The target is trafficking protein particle complex subunit 2-like protein from Dictyostelium discoideum. Its site combines one face of a helix with neighbouring strands and loops, and the binder is an antibody Fv.

Target sequence: MKKIVCVAIVGKGNNPLFIQDFSSSITDENKLKLHYIVHCSLDIIEDKPGSNKKLPSDMYLGLLYPTEDYKVYGYLTNTKIKFIIVVLDTSDIKDSDLKLFFKRLQTLFINTTSNPFYKPNSKVESKKFLQEVTNLVPSL

Starting Fv sequence: VH: QITLKESGPTLVKPTQTLTLTCTFSGFLLDQYLVGVSWIRQPPGKALEWLASIYSFYPNLYNPSLKSRLTVTKDTSKNQVVLTMTNMDPVDTATYYCARDHLRIFAYWGQGTLVTVSS VL: DIQMTQSPSSLSTSVGDRVTITCRASQDISKGLAWYQQKPGKAPKLLIYDASKLQSGVASRFSGSGSGTDFTFTISSLQPEDVATYFCQQHKGLALTFGQGTKLEIK

Modelled complex:
């Protein structure tokens, strides 16, 4: 059973670069709910202390907010790329495991966006990247 | 300044396929749940939502018309295209495109009247 | 689909009067309701979203309330320029639906 139901990567201008659901029985209505959850997370990230003032280093944001069914976690790169994961509320996940997951996700993102044919700050459409993220999700 | 404009034929014969283009400016389809929706209004009647298209969400279609509708986009041209097959006189309406943000329509095109008649 | 039933279908009242229009959803839509004004030959104009939030640039005499299935739109003091047809729209479901409209006229 996958603990992660959604992975999103959002650009500096709050433009989505990647979003993928991983729930086995997701409905269109639940997909819409996940998009609203990611949208709301952007405001919360903007309000975190230090998000606007730095940063020479990347920052694990921890729990952004809980919902009835989910917990939402964030990570902000020094280039203002936002990584957001939505997990089942019943999941028992250590902060150390979340930090590691975000670092691995960032590595995959850097590798795919370092391709000379990738247009900076654009949608990530690589099938390889999607497969790599799909393979990473169960490791949490 | 956000603008949208509908273009295409104003007269279509029954059974033909309608193709309408929405050309928009002042926004991009690069935000969550920002898209373009097509809505029609038969003369003197209620508005009817047809379809929505986004960059990061699947296309949505009115279930009663889904088999007849296709929506596509060309983000480099800021255009969205609606295709509706097998037109009938009951499809005579003003067709609008609108900026869709969180399923709410704050910006509309002027609309184009499409008449379906022999 | 979520059906939206709007009442009254038409209304005639005087400048300065309080106007009330209702919209009922066939199922719970929480606060997922918008109100539009449409003048003849024009596209609809968004007035209210999320049941009660006033769209930017809209006069404060317009307001909305309600949650669940029953919603109310109010003009606190009718002005001559408010002559129009008013529509509700639910934005909770995947299939968006509109009310049939209320035609507002001045006596």
């Amino acid at each position: 059973m996958k603990k992660i139901v959604c992975v999103a990567i959002v650009g500096k201008g709050n433009n989505p670069l990647f979003i993928q659901d991983f729930s086995s029985s997701i409905t269109d209505e639940n997909k819409l709910k996940l998009h609203y959850i990611v949208h709301c997370s952007l405001d919360i990230i903007e309000d975190k202390p230090g998000s606007n003032k730095k940063l020479p280093s990347d920052m694990y944001l921890g729990l952004l907010y809980p919902t009835e069914d989910y917990k939402v976690y964030g990570y902000l790169t020094n280039t203002k790329i936002k990584f957001i994961i939505v997990v089942l509320d019943t999941s028992d996940i250590k902060d150390s495991d979340l930090k590691l997951f975000f670092k691995r996700l960032q590595t995959l993102f850097i590798n795919t966006t370092s391709n000379p044919f990738y247009k900076p700050n654009s949608k990530v459409e690589s099938k390889k990247f999607l497969q790599e993220v799909t393979n990473l999700v169960p490791s949490l | 300044q956000i603008t949208l404009k509908e273009s295409g034929p104003t007269l279509v014969k029954p059974t033909q396929t309608l193709t309408l283009t929405c050309t928009f400016s002042g926004f991009l389809l690069d935000q969550y749940l920002v898209g373009v929706s097509w809505i029609r209004q038969p003369p003197g009647k209620a508005l009817e939502w047809l379809a929505s298209i986004y960059s990061f969400y699947p296309n949505l279609y009115n279930p009663s018309l889904k088999s007849r509708l296709t929506v596509t986009k060309d983000t480099s041209k800021n255009q969205v295209v609606l295709t509706m097959t097998n037109m009938d006189p009951v499809d005579t309406a003003t067709y609008y495109c609108a900026r869709d943000h969180l399923r709410i329509f704050a910006y509309w095109g002027q609309g184009t009247l499409v008449t379906v008649s022999s | 689909d979520i059906q939206m039933t709007q009442s009254p279908s038409s209304l005639s009242t005087s400048v300065g009067d309080r106007v009330t229009i209702t919209c009922r959803a066939s199922q719970d839509i929480s606060k997922g309701l918008a109100w539009y004004q449409q003048k003849p030959g024009k596209a609809p104009k968004l007035l209210i979203y999320d049941a009660s939030k006033l769209q930017s640039g809209v006069a404060s005499r317009f307001s909305g309330s309600g949650s669940g299935t029953d919603f109310t739109f109010t003009i606190s003091s009718l002005q001559p320029e408010d002559v129009a047809t008013y529509f509700c729209q639910q934005h909770k479901g995947l299939a968006l639906t509109f009310g049939q409209g209320t035609k507002l006229e001045i006596k």

Residues are numbered sequentially along each chain, not by an antibody scheme. The target helix presents D28, E29, K31, L32, H35, Y36, V38 and H39. Beside it lie F18 and I19 on a strand, and P16 and K123 in loops. All structures and binding outcomes described here are computed, not measured.

## Variant 1: heavy-chain 102

With L to M at position 102, in heavy-chain CDR-H3, predicted affinity is far lower. The leucine rests against target Y36 and H39. Methionine is also hydrophobic, but unbranched and more flexible, so hydrophobicity alone appears insufficient here. The variant cannot be placed reliably on the target, and the parent sequence, the best design so far, is unchanged.

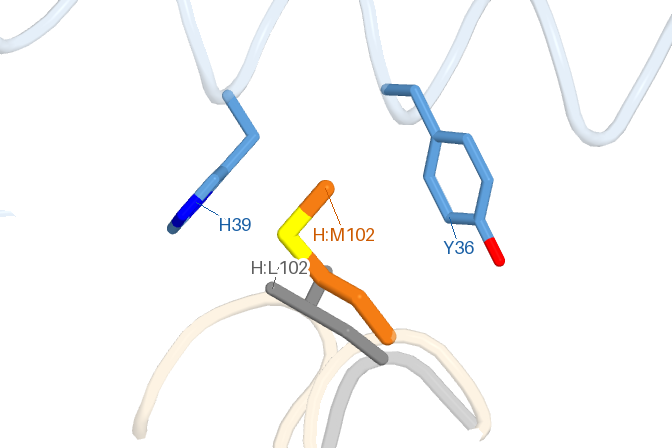
Heavy-chain L to M at position 102 beside target Y36 and H39, with the old side chain gray, the new one orange and target residues blue. Dashes in these pictures mark polar contacts in a single prediction; a bond that most other predictions lack is treated as absent in the text.

## Variant 2: heavy-chain 102

The heavy-chain mutation L to Y at position 102 makes the modelled interaction much weaker. A large, rigid ring may not fit where leucine meets target Y36 and H39, although there is no dependable bound structure to confirm this. Leucine stays.

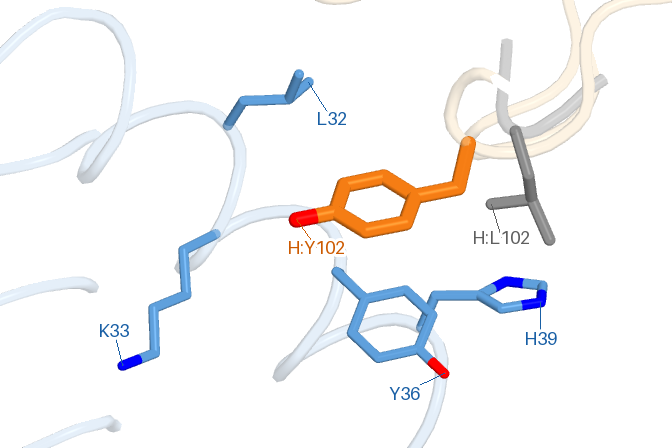
Heavy-chain L to Y at position 102, with target L32, K33, Y36 and H39.

## Variant 3: heavy-chain 101

Changing H to L at position 101 of the heavy chain sharply decreases predicted affinity. The histidine only grazes target H39, which does not explain so large a loss. It may help shape CDR-H3, but the variant's binding geometry is uncertain. Histidine is retained.

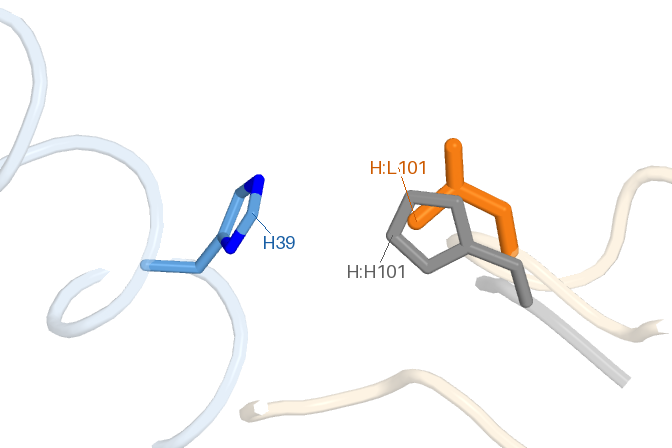
Heavy-chain H to L at position 101, with target H39.

## Variant 4: heavy-chain 32 and 102

Two heavy-chain mutations, Y to L at position 32 and L to K at position 102, leave predicted affinity about the same. In CDR-H1, the smaller leucine keeps the tyrosine's contacts with target P16, H35, V38 and H39 but gives up V10 and I19. Lysine, with its long aliphatic stem, still lies against target Y36 and H39, and its backbone forms a hydrogen bond to Y36. Heavy-chain H101 also gains a hydrogen bond to target H39. Gains and losses may cancel, and the pair is not adopted.

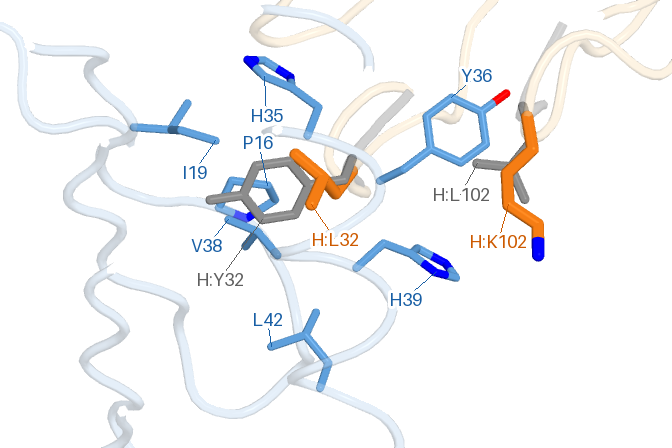
Heavy-chain Y to L at position 32 and L to K at position 102, with target P16, H35, Y36, V38 and H39.

## Variant 5: heavy-chain 32 and 56, light-chain 91

This variant combines heavy-chain Y to L at position 32 and F to M at position 56 with light-chain H to Y at position 91, and is predicted to bind more tightly. Heavy-chain L32 covers target P16, V38 and H39. In CDR-H2, methionine retains target P16, I19 and K123, exchanges L17 for F18, and loses a backbone hydrogen bond to H35. Its flexibility may suit this largely nonpolar patch.

Light-chain H91 brushes target Y36, whereas the tyrosine makes no lasting contact. No single mutation can take the credit, and all three enter the parent sequence.

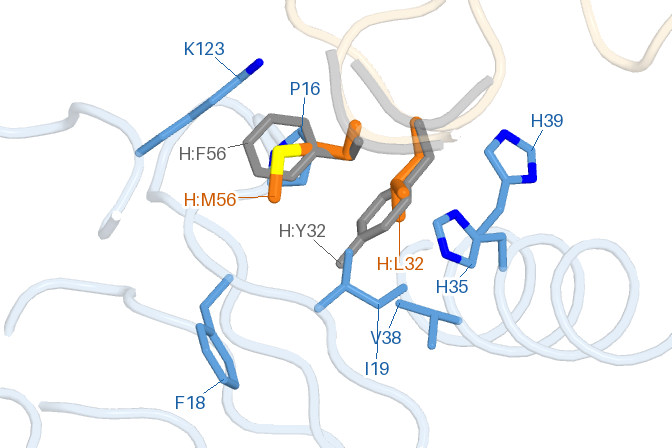
Heavy-chain Y to L at position 32 and F to M at position 56, with target P16, F18, I19, V38, H39 and K123.

## Variant 6: heavy-chain 57 and 102

With heavy-chain Y to L at position 57 and L to K at position 102, the modelled interaction gets stronger. Leucine gives up the tyrosine's hydrogen bond to the backbone of target D28 but still sits against K31, L32 and H35, suggesting that nonpolar contact suffices there. Heavy-chain K102 again adds its backbone hydrogen bond to target Y36.

Nearby, heavy-chain L33 reaches target H39 and heavy-chain L60 reaches target D28, while light-chain L94 loses target L32. Both mutations are carried forward, their separate contributions unresolved.

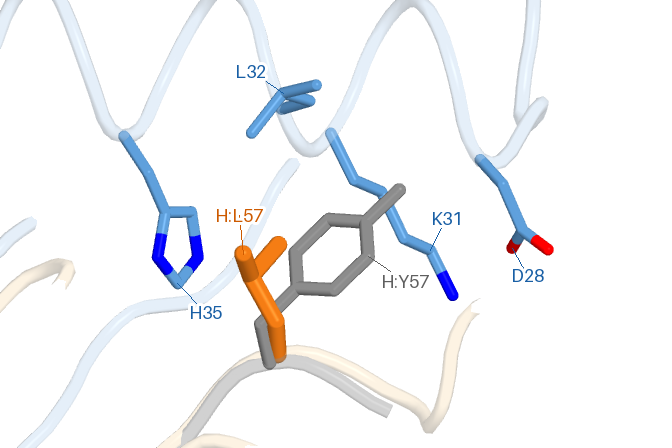
Heavy-chain Y to L at position 57, with target D28, K31, L32 and H35.

## Variant 7: heavy-chain 55, light-chain 91

Pairing heavy-chain S to E at position 55 with light-chain Y to L at position 91 leaves predicted affinity essentially unchanged. Glutamate forms a salt bridge with target K123 in place of the serine's backbone hydrogen bond, and the leucine only skims target Y36. Among other shifts, heavy-chain M56 loses target I19. The new charge pair brings no net benefit in this combination, so the parent sequence stands.

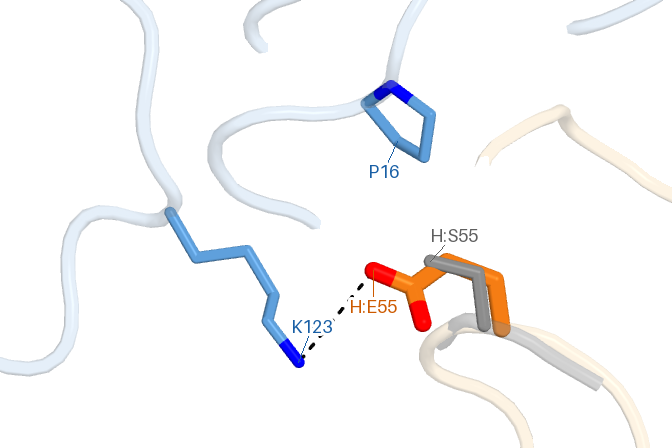
Heavy-chain S to E at position 55, with target P16 and K123.

## Variant 8: heavy-chain 56 and 60

After M to F at position 56 and L to I at position 60 in the heavy chain, the Fv is predicted to bind more weakly. Phenylalanine keeps the methionine's partners and adds target L17, while isoleucine loses the leucine's contact with target D28. Heavy-chain L32 also touches more of the target, so broader contact need not mean a better fit. Either the rigid ring or the beta-branched isoleucine could be responsible, and neither is kept.

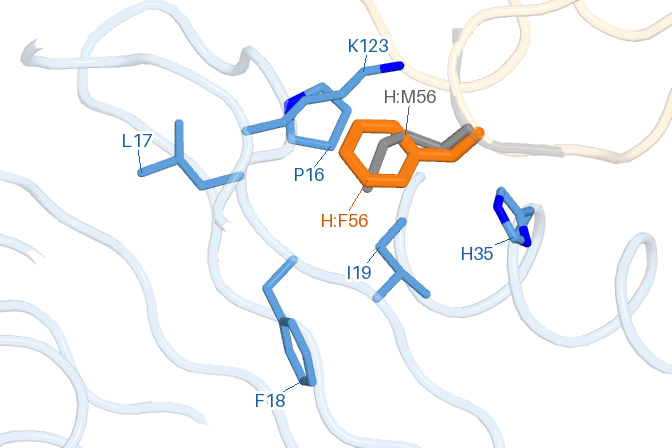
Heavy-chain M to F at position 56, with target P16, L17, F18, I19, H35 and K123.

## Variant 9: heavy-chain 60

Heavy-chain L to M at position 60 has little effect on predicted affinity. The side chain moves its contact from target D28 to target L32, a more natural hydrophobic partner, but heavy-chain M56 loses target K123. The exchange appears even, and leucine remains.

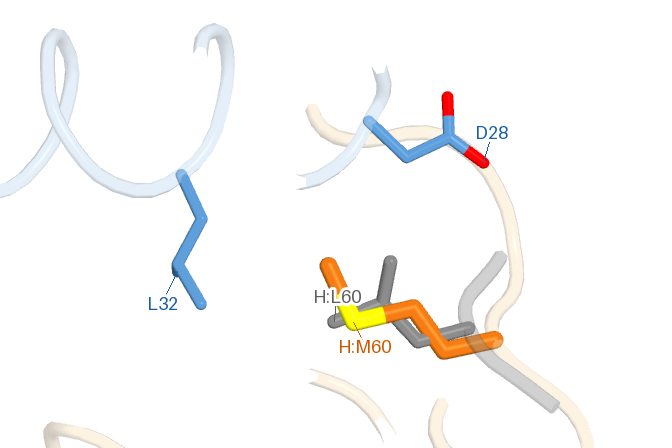
Heavy-chain L to M at position 60, with target D28 and L32.

## Variant 10: heavy-chain 55

With S to D at position 55 of the heavy chain, predicted affinity increases slightly. Aspartate replaces the backbone hydrogen bond to target K123 with a salt bridge, and heavy-chain K73 no longer lies close to that like charge. Heavy-chain M56 also gains a backbone hydrogen bond to target H35.

Better charge matching is a plausible cause, though glutamate forms the same bridge in variant 7 without a gain. Side-chain length, or that variant's light-chain mutation, may account for the difference. Aspartate joins the parent sequence.

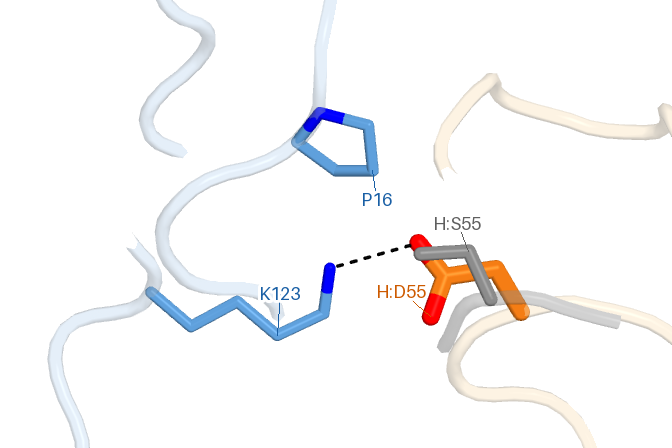
Heavy-chain S to D at position 55, with target P16 and K123.

## Variant 11: heavy-chain 55, 56 and 102

Three heavy-chain reversions, D to S at position 55, M to F at position 56 and K to L at position 102, weaken the modelled interaction. The salt bridge to target K123 gives way to a hydrogen bond, and the binder's backbone bonds to target H35 and Y36 disappear. Phenylalanine adds contact with target L17 and I19, apparently without making up for these polar losses. The reversions are dropped.

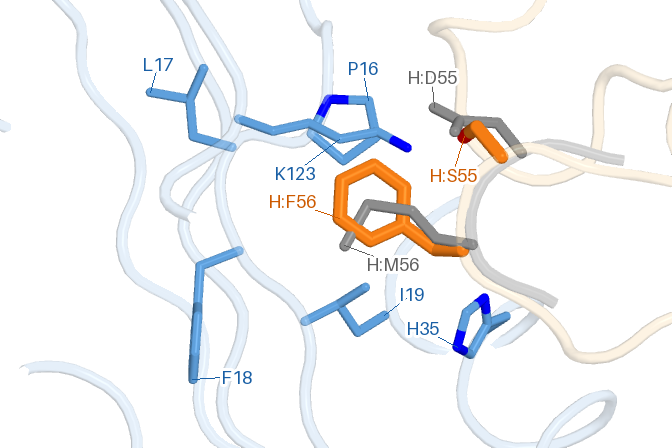
Heavy-chain M to F at position 56 and D to S at position 55, with target P16, L17, F18, I19, H35 and K123.

## Variant 12: heavy-chain 28 and 101, light-chain 94

When heavy-chain L to S at position 28 and H to K at position 101 accompany light-chain L to I at position 94, predicted affinity holds about level. Heavy-chain position 28 has no persistent target contact in either form, and lysine loses the histidine's faint contact with target H39. The isoleucine keeps target E29 and trades D28 for L32. Histidine is thus replaceable at heavy-chain 101 in this setting, and the contrast with variant 3 may reflect a preference for polar residues. None of the mutations is retained.

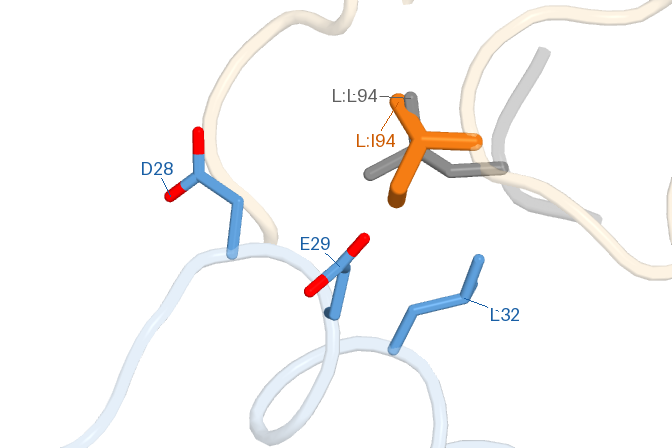
Light-chain L to I at position 94, with target D28, E29 and L32.

## Variant 13: heavy-chain 58

An Fv with heavy-chain P to I at position 58 is predicted to bind about as tightly as the parent sequence. Proline leans on target K31, whereas isoleucine meets target H35. Heavy-chain L57 gains a backbone hydrogen bond to target K31 as heavy-chain M56 loses its own to target H35. The loop seems to redistribute its contacts, and proline stays.

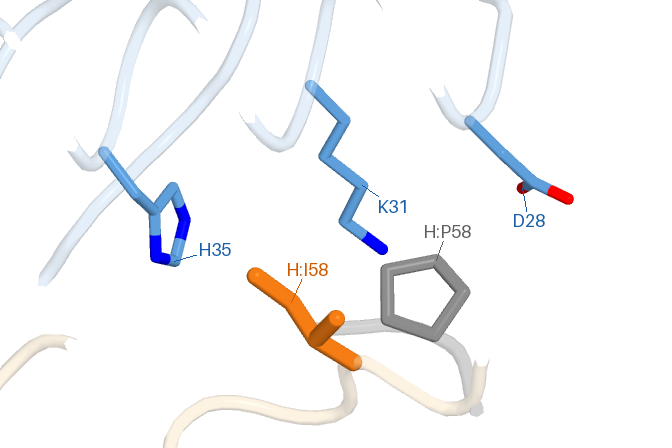
Heavy-chain P to I at position 58, with target D28, K31 and H35.

## Variant 14: heavy-chain 31, 32 and 57

With heavy-chain Q to N at position 31, L to R at position 32 and L to Y at position 57, predicted affinity decreases greatly. In the parent sequence, the glutamine skirts the target loop from G13 to P16, and both leucines lie against the helix. The new contacts cannot be assigned reliably. Arginine is a reasonable suspect, since it would bring a long, charged side chain toward target P16 and V38, but its effect is not isolated. The variant is set aside.

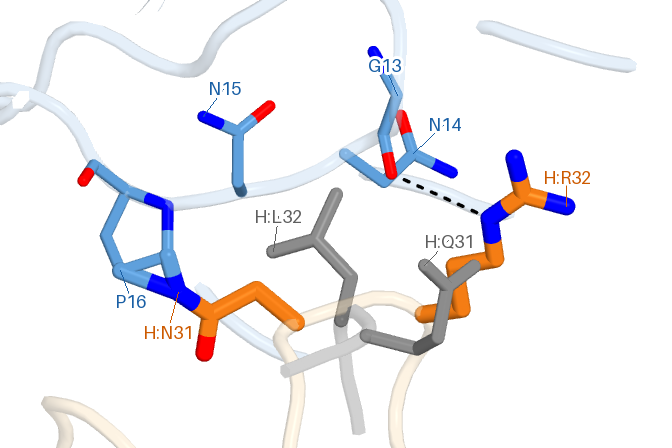
Heavy-chain L to R at position 32 and Q to N at position 31, with target G13, N14, N15 and P16 and the old binder laid onto the new pose.

## What the predictions favor

The best design overall is variant 10, with a confidently modelled interface and far higher predicted affinity than the starting Fv.

Its sequence: VH: QITLKESGPTLVKPTQTLTLTCTFSGFLLDQLLVGVSWIRQPPGKALEWLASIYDMLPNLYNPSLKSRLTVTKDTSKNQVVLTMTNMDPVDTATYYCARDHKRIFAYWGQGTLVTVSS VL: DIQMTQSPSSLSTSVGDRVTITCRASQDISKGLAWYQQKPGKAPKLLIYDASKLQSGVASRFSGSGSGTDFTFTISSLQPEDVATYFCQQYKGLALTFGQGTKLEIK

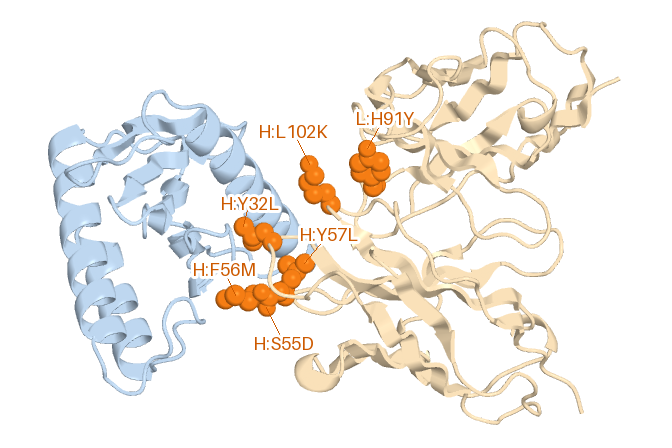
The whole final complex, with the target pale blue, the binder pale orange and side chains that differ from the start as orange spheres.

The predictions favor an interface carried mainly by the heavy chain, with aliphatic L32, L33 and L57 along the target helix and flexible M56 against target P16 and F18. Polar contacts complete it: heavy-chain D55 pairs with target K123 for a small gain, and heavy-chain K102 and R103 lie against target Y36. Light-chain L94 covers target D28 and E29, while light-chain Y91 is carried along without a steady contact. Apart from the aspartate, the adopted mutations are supported only in combination.

Heavy-chain positions 58 and 60 and light-chain position 94 tolerate some hydrophobic exchange. In the heavy chain, the predictions argue against methionine or tyrosine at 102 and leucine at 101, and, less directly, against arginine at 32 and a return to phenylalanine at 56.